The target is a VbhA domain-containing antitoxin protein from Cyanobacteriota.

Target sequence: MKISRPNAKNPTAEEIRELEKLKATIERATADGKVTRQELETIKALEWADGKISVQELELYRTLILEKIEKGELEYEW

Starting antibody Fv, with heavy (HC) and light (LC) chains each numbered sequentially: VH: QVQLQESGPGLVKPSQTLSLTCSFSGFSLSTSSVAVGWIRQPSGKGLEWLAHISRKDKTYYNPSLKSRLTISKDTSKNQVSLKITSVTAADTAVYFCARLRSPDDGLDSWGQGTLVTVSS VL: DIQMTQSTSSLSASVGDRVTITCRASQSISNNLNWYQQKPGKAVKLLIYWADILASGVPSRFSGSGSGTDYTLTISSLQQEDFATYFCQQTSSNSYTFGQGTKLEIK

Modelled complex:
């Protein structure tokens, strides 16, 4: 499946709500400064719910999980 | 820019312990939660994951080789080391170290590899 | 343990060809699948993770697809620099198993 690259249009109200739900799920999973493999699978399942991942969803994952791991603000429980 | 480089003995005799060192730059295990791991490739064969270690000293080993492997780190030197005991000719391979941000995101930076030959 | 099979060990193609490389898992891996490129004398390069997300700096002629147990890497128009060995890797289990590789050779 490919990343969706929408043009410069504003997202719909439903797309905003879906992104806010995903953001809240990530923030809940990472609240203690840790993320488990199971929590990561749940997050990925939300991002792939319609069979593709949007640019906005991938950016949330990069900023709220990967960058924090790289900076030492979040620990992945291996 | 993330860089990793392997160093090793080149030649090891059977039954001895093989020791490998990965030196890296562009990140630090003291300030980053990423892991560093080891992968090997026997000549003309596929890749085999060996082990990885993270900032909190969580170690993970390939179950088929676990009894012979020890991974360790020296955070102050930006180094990760691997020991393989009781080597045989089957341990002859190119050995790579690589960085892992998350288990699912793949090994996103690799060293160039170092050849180790086990021979009398 | 999850076994990864690349049924084709070598494949011959010409510059400009569309090439497809396949990878099969012994059980469902839920898109936890990476692709790597290996060239002689160079560091191994991550191409694709999560089955179809391009790693940074990877040309858009590379794409990944698949689900469940069956995954593919596609090169839409083969370039001279694409002749290499390609490996898949599963990350669904803690064994992190690789396929045995597919060598792409110039015809």
């Amino acid at each position: 499946m490919k990343i969706s690259r929408p043009n410069a249009k504003n997202p719909t109200a439903e797309e905003i709500r879906e992104l806010e739900k995903l953001k809240a799920t990530i923030e809940r999973a990472t609240a203690d400064g840790k993320v488990t493999r199971q929590e990561l699978e749940t997050i990925k399942a939300l991002e792939w719910a319609d069979g593709k991942i949007s640019v906005q969803e991938l950016e949330l994952y990069r900023t709220l999980i990967l960058e924090k791991i790289e900076k030492g603000e979040l620990e992945y429980e291996w | 820019q993330v860089q990793l480089q392997e160093s090793g003995p080149g030649l090891v005799k059977p039954s001895q312990t093989l020791s490998l060192t990965c030196s890296f730059s562009g990140f630090s295990l003291s300030t980053s939660s990423v892991a560093v791991g080891w992968i090997r490739q026997p000549s003309g064969k596929g890749l085999e994951w060996l082990a990885h270690i993270s900032r909190k000293d969580k170690t993970y080993y390939n179950p088929s080789l676990k009894s012979r492997l020890t991974i360790s780190k020296d955070t102050s030197k930006n180094q990760v080391s691997l020991k393989i005991t009781s080597v045989t000719a089957a341990d002859t391979a190119v050995y790579f170290c690589a960085r892992l941000r998350s288990p699912d995101d793949g090994l996103d930076s690799w060293g160039q590899g170092t050849l180790v030959t086990v021979s009398s | 343990d999850i076994q990864m099979t690349q049924s084709t060990s070598s494949l011959s193609a010409s510059v400009g060809d569309r090439v497809t490389i396949t990878c099969r898992a012994s059980q469902s891996i839920s898109n936890n699948l990476n692709w790597y490129q290996q060239k002689p004398g160079k560091a191994v390069k991550l191409l694709i993770y999560w089955a179809d997300i391009l790693a940074s700096g990877v040309p858009s002629r590379f794409s990944g697809s698949g689900s469940g147990t069956d995954y593919t890497l596609t090169i839409s128009s083969l370039q001279q620099e694409d002749f290499a060995t390609y490996f898949c890797q599963q990350t669904s289990s803690n064994s992190y198993t690789f396929g045995q590789g597919t060598k792409l050779e110039i015809k």

All structures and binding effects here are computed estimates, and none has been checked by experiment.

The first variant combines HC Arg55Glu with LC Thr91Tyr. In the starting design, HC Arg55 in CDR-H2 forms a salt bridge with target Glu75 and hydrogen-bonds to the Gly72 backbone, while the backbone of LC Thr91 bonds to target Arg37. The pair is predicted to diminish binding. No reliable pose emerges, so repulsion between the new glutamate and target Glu75 is only a plausible explanation. The starting design remains the incumbent.

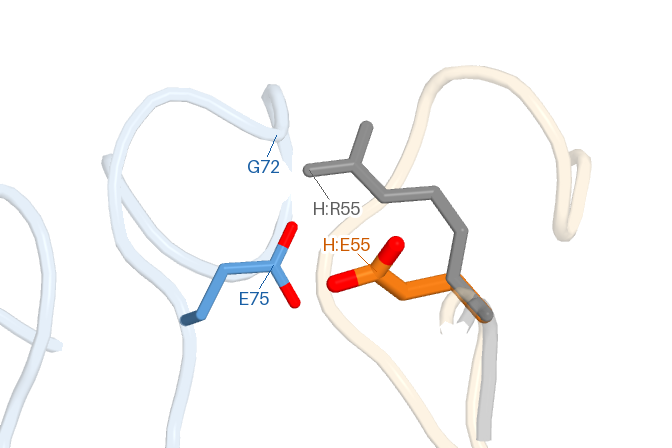
HC Arg55Glu laid onto the earlier pose near target Gly72 and Glu75, with the old side chain gray, the new one orange and target residues blue. Throughout, dashed lines are the polar contacts of just the one model drawn; the description keeps to bonds found in a majority of the models.

HC Ser33His changes a CDR-H1 serine that lies against target Ile69 and Glu75 and hydrogen-bonds to the backbones of Ile69 and Leu74. Predicted affinity decreases sharply. The model cannot place this variant with confidence, leaving it unclear why histidine suits the site so poorly.

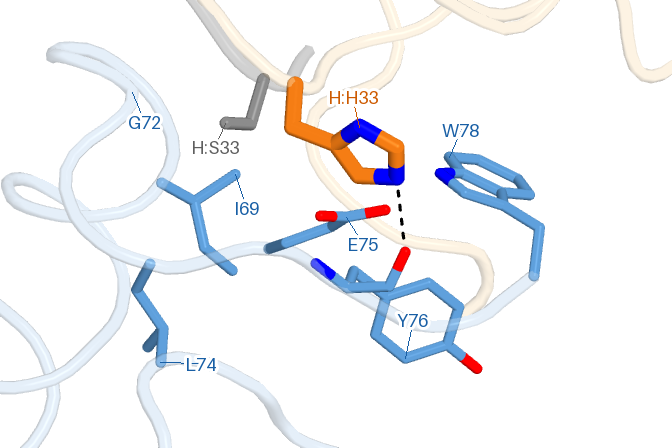
HC Ser33His with target Ile69, Leu74, Glu75 and Trp78.

HC Tyr60Phe comes with LC Asp52Ser. The tyrosine rests on target Trp78, and the aspartate touches target Met1, Lys2 and Trp48, bonding to the backbones of the first two. Predicted binding is improved, and both swaps enter the incumbent. HC Phe60 keeps the Trp78 contact without a hydroxyl, and LC Ser52 hydrogen-bonds to target Trp48. The salt bridge to target Lys44 also passes from HC Asp104 to HC Asp105. A small neutral residue may suit the Trp48 indole better than a carboxylate does, although neither swap is tested alone.

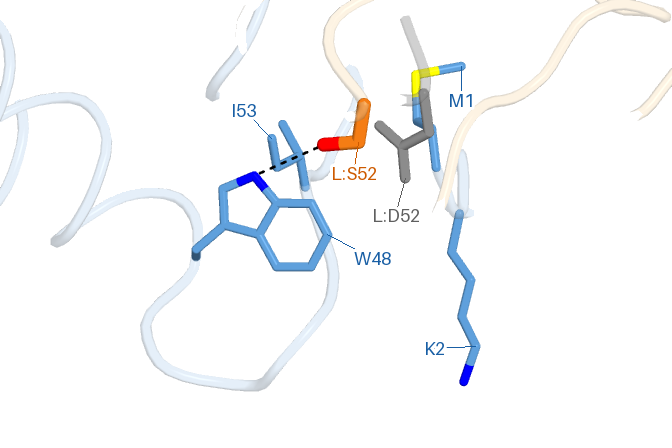
LC Asp52Ser with target Met1, Lys2, Trp48 and Ile53.

The next variant carries HC Ser33Thr and HC Asp104Asn. In the incumbent, the serine contacts target Glu75, Tyr76 and Trp78, while the aspartate pairs with target Arg37 close to the like charge of Glu41. The combination is computed to be strongly unfavorable, and it yields no dependable pose. Branching beside the target strand or loss of the negative charge could each be responsible.

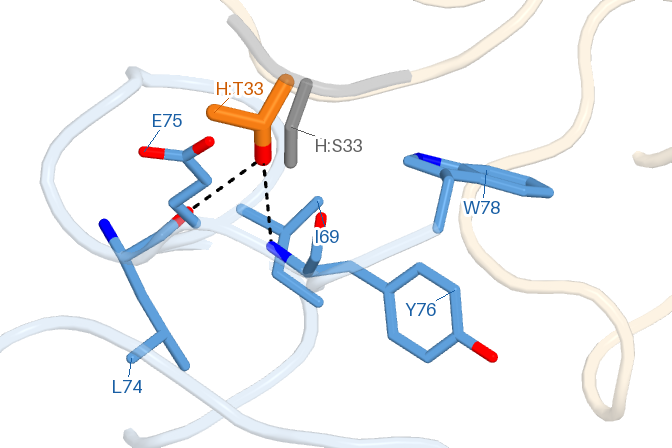
HC Ser33Thr beside target Glu75, Tyr76 and Trp78.

HC His52Gln replaces a ring that lies on target Trp78, and the accompanying LC Tyr96Ile changes a residue with no consistent target contact. By the model, this variant is less likely to bind. The glutamine only grazes Trp78, the isoleucine finds no steady partner, and the pose shifts, separating HC Arg99 from target Glu70. A flat ring probably supports the tryptophan better than a flexible amide, though the LC swap could act indirectly.

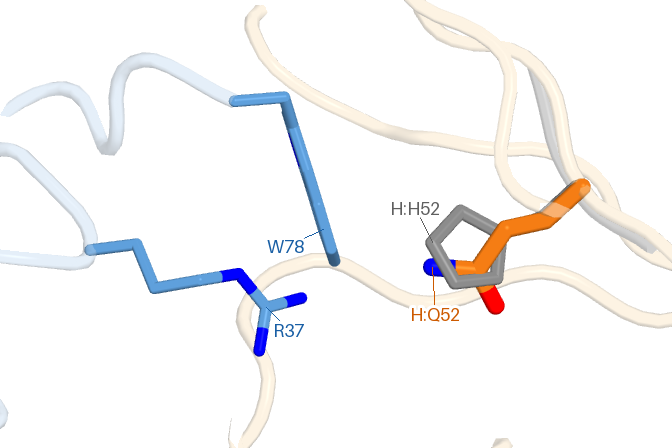
HC His52Gln near target Arg37 and Trp78, with the old binder laid onto the new pose.

HC Lys56Arg and HC Arg101Lys each exchange one positive side chain for another. HC Lys56 forms a salt bridge with target Glu75, and HC Arg101 forms one with target Glu70 while leaning on Leu66. Predicted binding is greatly reduced. In a shifted pose, HC Arg56 sits near the positive target Lys34, and HC Lys101 makes only a hydrogen bond to the Glu70 backbone. Both salt bridges are gone, suggesting that reach and shape matter as well as charge.

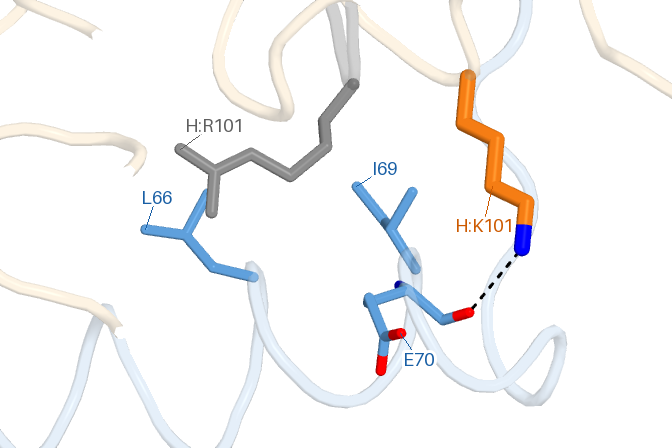
HC Arg101Lys with target Leu66, Ile69 and Glu70.

In CDR-H3, HC Ser102Met is paired with HC Pro103Leu. The serine touches target Tyr76, and the proline meets target Arg37, Tyr76 and Trp78. Predicted binding is essentially unchanged, so the incumbent stays. The methionine reaches target Ile65, Ile69, Tyr76 and Trp78, and the leucine moves to Leu40 and Tyr61. As the pose shifts, however, HC Ser33 loses its hold on the target strand, which may cancel the benefit of the added nonpolar contact.

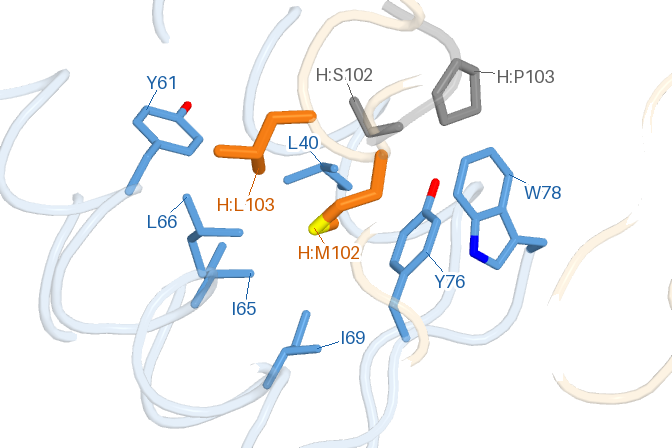
HC Ser102Met and Pro103Leu among target Leu40, Tyr61, Ile69, Tyr76 and Trp78, with the old binder laid onto the new pose.

HC Asp105Asn neutralizes a residue that pairs with target Lys44, hydrogen-bonds to Tyr61 and touches Leu66. This single swap is predicted to boost binding and is carried forward. The pose shifts so that the asparagine bonds to the backbone of target Leu66 and rests on Ile69. HC Arg101 and Ser102 also reach Ile69, while HC Arg99 gives up its salt bridge to Glu70. An amide can donate a hydrogen bond to a backbone carbonyl, as a carboxylate cannot, which may favor this seating on the helix.

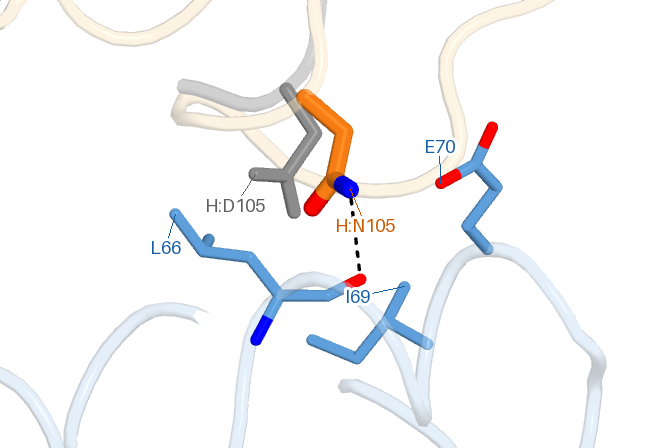
HC Asp105Asn near target Leu66, Ile69 and Glu70, with the old binder laid onto the new pose.

HC Ser33Trp is tried with LC Asn31Met. The serine now touches target Glu75 and bonds through its backbone to Trp78, while the asparagine only brushes target Leu58. Predicted affinity increases, making this variant the incumbent. HC Trp33 spreads over target Glu75, Glu77 and Trp78, with backbone hydrogen bonds to Glu75 and Trp78. LC Met31 settles against target Ile3 and Trp48, and LC Ser28 and Ser67 gain contacts at the target's N-terminus. Both larger side chains seem to cover useful surface, but their shares of the gain cannot be separated.

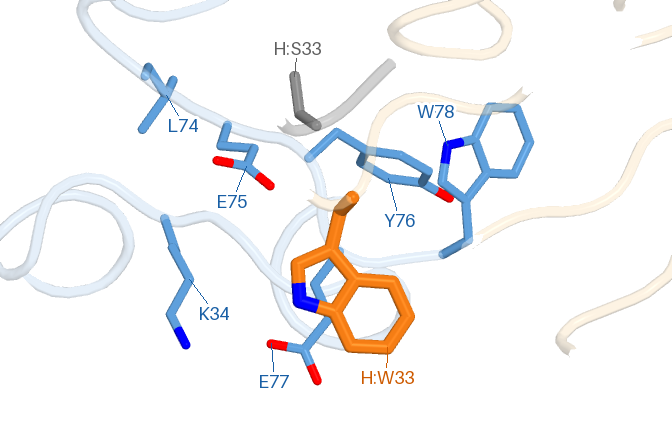
HC Ser33Trp along target Glu75, Tyr76, Glu77 and Trp78.

HC Asp104Ile replaces an aspartate that, in this incumbent, forms a salt bridge with target Lys44, hydrogen-bonds to Tyr61 and touches Leu66. The swap is computed to be unfavorable. Isoleucine retains only the Leu66 contact, and HC Trp33 loses its backbone bonds to the target strand. The lysine and tyrosine likely need a polar partner here.

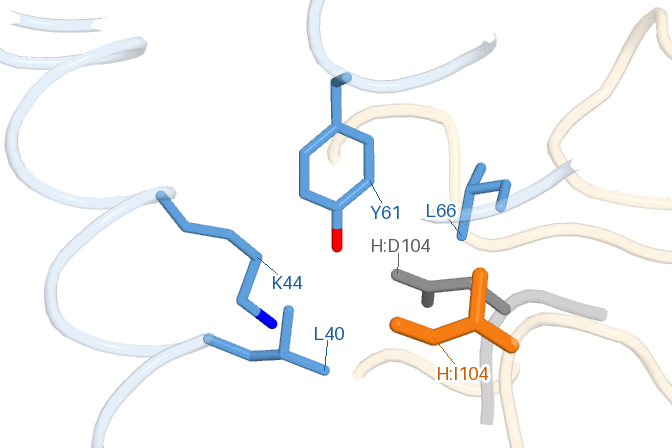
HC Asp104Ile with target Leu40, Lys44, Tyr61 and Leu66.

HC Asn105Asp and LC Met31Asn restore two starting residues, replacing the asparagine on target Leu66 and Ile69 and the methionine on target Ile3 and Trp48. The model makes this variant far less likely to bind. HC Asp105 hardly reaches the helix, LC Asn31 keeps Trp48 but loses Ile3, and HC Trp33 sheds some strand contacts. That tryptophan apparently needs support from at least one of the two replaced residues.

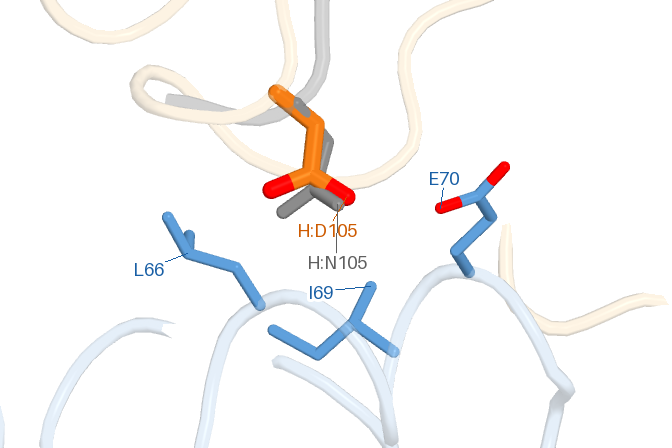
HC Asn105Asp beside target Leu66, Ile69 and Glu70.

HC Ser102Pro alters the serine lying against target Tyr76. Predicted affinity decreases steeply. Although the proline touches target Ile69, Tyr76 and Trp78, the antibody adopts a different pose. Proline restricts the backbone and removes its amide hydrogen, so it may disturb the shape of CDR-H3.

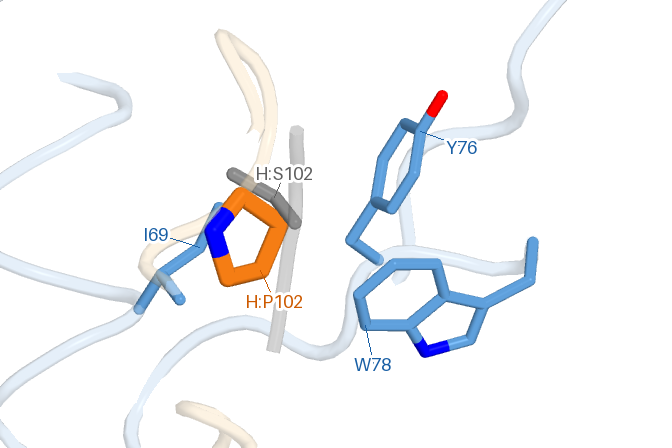
HC Ser102Pro with target Ile69, Tyr76 and Trp78.

HC Ser102Tyr changes the same neighbor of target Tyr76, together with LC Tyr49Leu at a framework residue that touches and hydrogen-bonds to target Glu70. These swaps are predicted to diminish binding greatly. In a different pose, HC Tyr102 meets target Tyr76 and Trp78, while LC Leu49 merely skims Met1. Either the added bulk in the loop or the lost Glu70 bond could contribute.

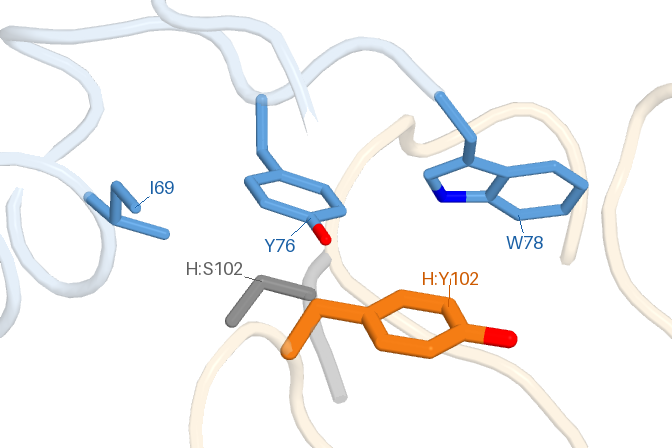
HC Ser102Tyr near target Ile69, Tyr76 and Trp78.

LC Tyr49Asn changes that partner of target Glu70 on its own. Predicted binding stays about level, and the incumbent is kept. The asparagine makes only glancing contact with target Leu66. As the pose shifts, HC Trp33 loses its backbone bonds, but HC Arg55 and Lys56 gain salt bridges to target Glu75 and Glu77, respectively, which may compensate.

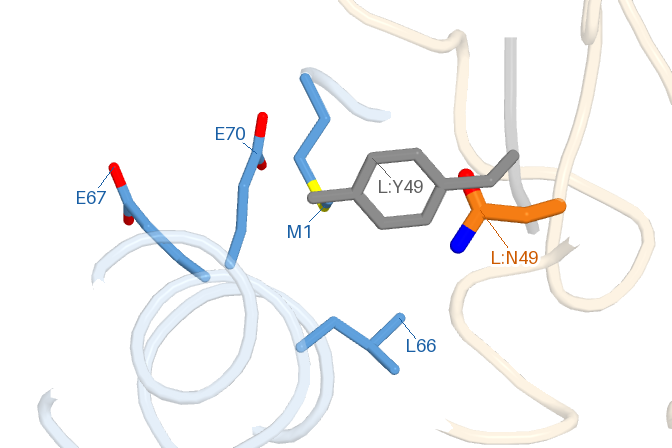
LC Tyr49Asn with target Met1, Leu66, Glu67 and Glu70.

LC Tyr49Pro also removes the ring and hydroxyl that meet target Glu70. The swap is computed to be roughly neutral and is not adopted. Proline scarcely touches target Met1, and HC Trp33 slides toward target Gly72, Glu73 and Leu74. LC Tyr49 thus looks replaceable, which points to HC Tyr102 as the likelier liability in the earlier pair, although the leucine is never tested alone.

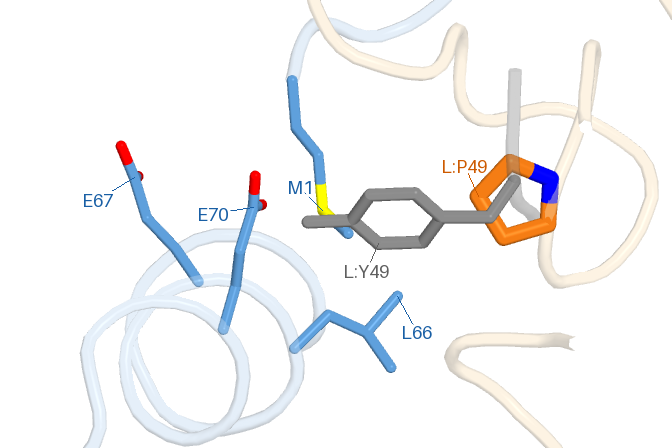
LC Tyr49Pro with target Met1, Leu66, Glu67 and Glu70.

HC Ser102Ile is combined with LC Tyr96Phe. The serine rests on target Tyr76, and the tyrosine is at the edge of contact with target Trp78. Predicted binding is reduced by a wide margin. The isoleucine touches Tyr76 and Trp78, the phenylalanine has no stable contact, and the shifted pose costs HC Trp33 its backbone bonds. A branched residue in the loop may displace the target strand, but an effect of the LC swap cannot be excluded.

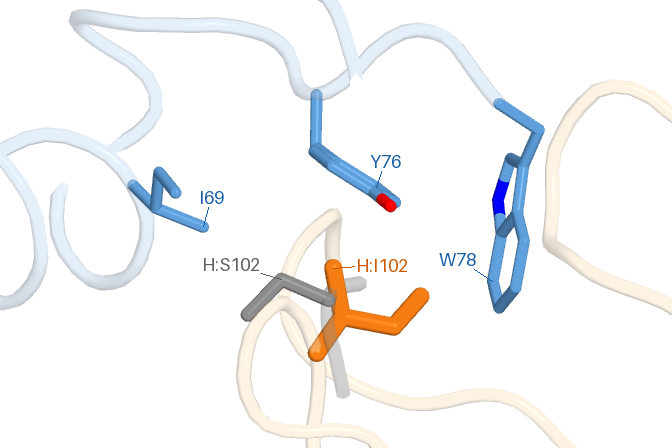
HC Ser102Ile beside target Ile69, Tyr76 and Trp78.

The best design overall carries HC Ser33Trp, Tyr60Phe and Asp105Asn with LC Asn31Met and Asp52Ser. Its predicted binding is greatly improved over the start, and its interface is modeled with confidence.

Final sequence: VH: QVQLQESGPGLVKPSQTLSLTCSFSGFSLSTSWVAVGWIRQPSGKGLEWLAHISRKDKTFYNPSLKSRLTISKDTSKNQVSLKITSVTAADTAVYFCARLRSPDNGLDSWGQGTLVTVSS VL: DIQMTQSTSSLSASVGDRVTITCRASQSISMNLNWYQQKPGKAVKLLIYWASILASGVPSRFSGSGSGTDYTLTISSLQQEDFATYFCQQTSSNSYTFGQGTKLEIK

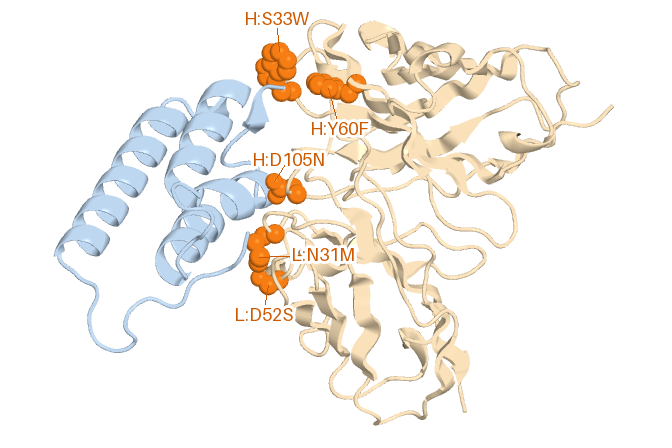
The final complex, with the target pale blue, the binder pale orange and side chains that differ from the start as orange spheres.

The predictions favor a binder that surrounds target Trp78 with rings and compact or nonpolar side chains, here HC Trp33, Ala35, His52, Ser54, Phe60, Leu100 and Pro103. At HC 33 they favor tryptophan lying along the target's C-terminal strand, with the caveat that it arrives alongside another swap and in a later background than histidine or threonine.

Against the target's helices, the model prefers a carboxylate at HC 104 for Lys44 and Tyr61, and a neutral amide at HC 105 for the Leu66 backbone and Ile69. Both preferences rest on single swaps. Paired swaps give softer support to arginine at HC 101 beside target Ile69 and Glu70, methionine at LC 31 for target Ile3 and Trp48, and a small neutral residue at LC 52. LC 49 tolerates asparagine or proline.

The predictions argue against isoleucine at HC 104, a negative charge at HC 105 and, less certainly, losing the ring at HC 52. HC 102 is best left as serine: every replacement tried adds contact with target Trp78, yet none of those variants improves predicted binding. Extra local packing appears worthwhile only when the binder keeps its hold on both the strand and the helices.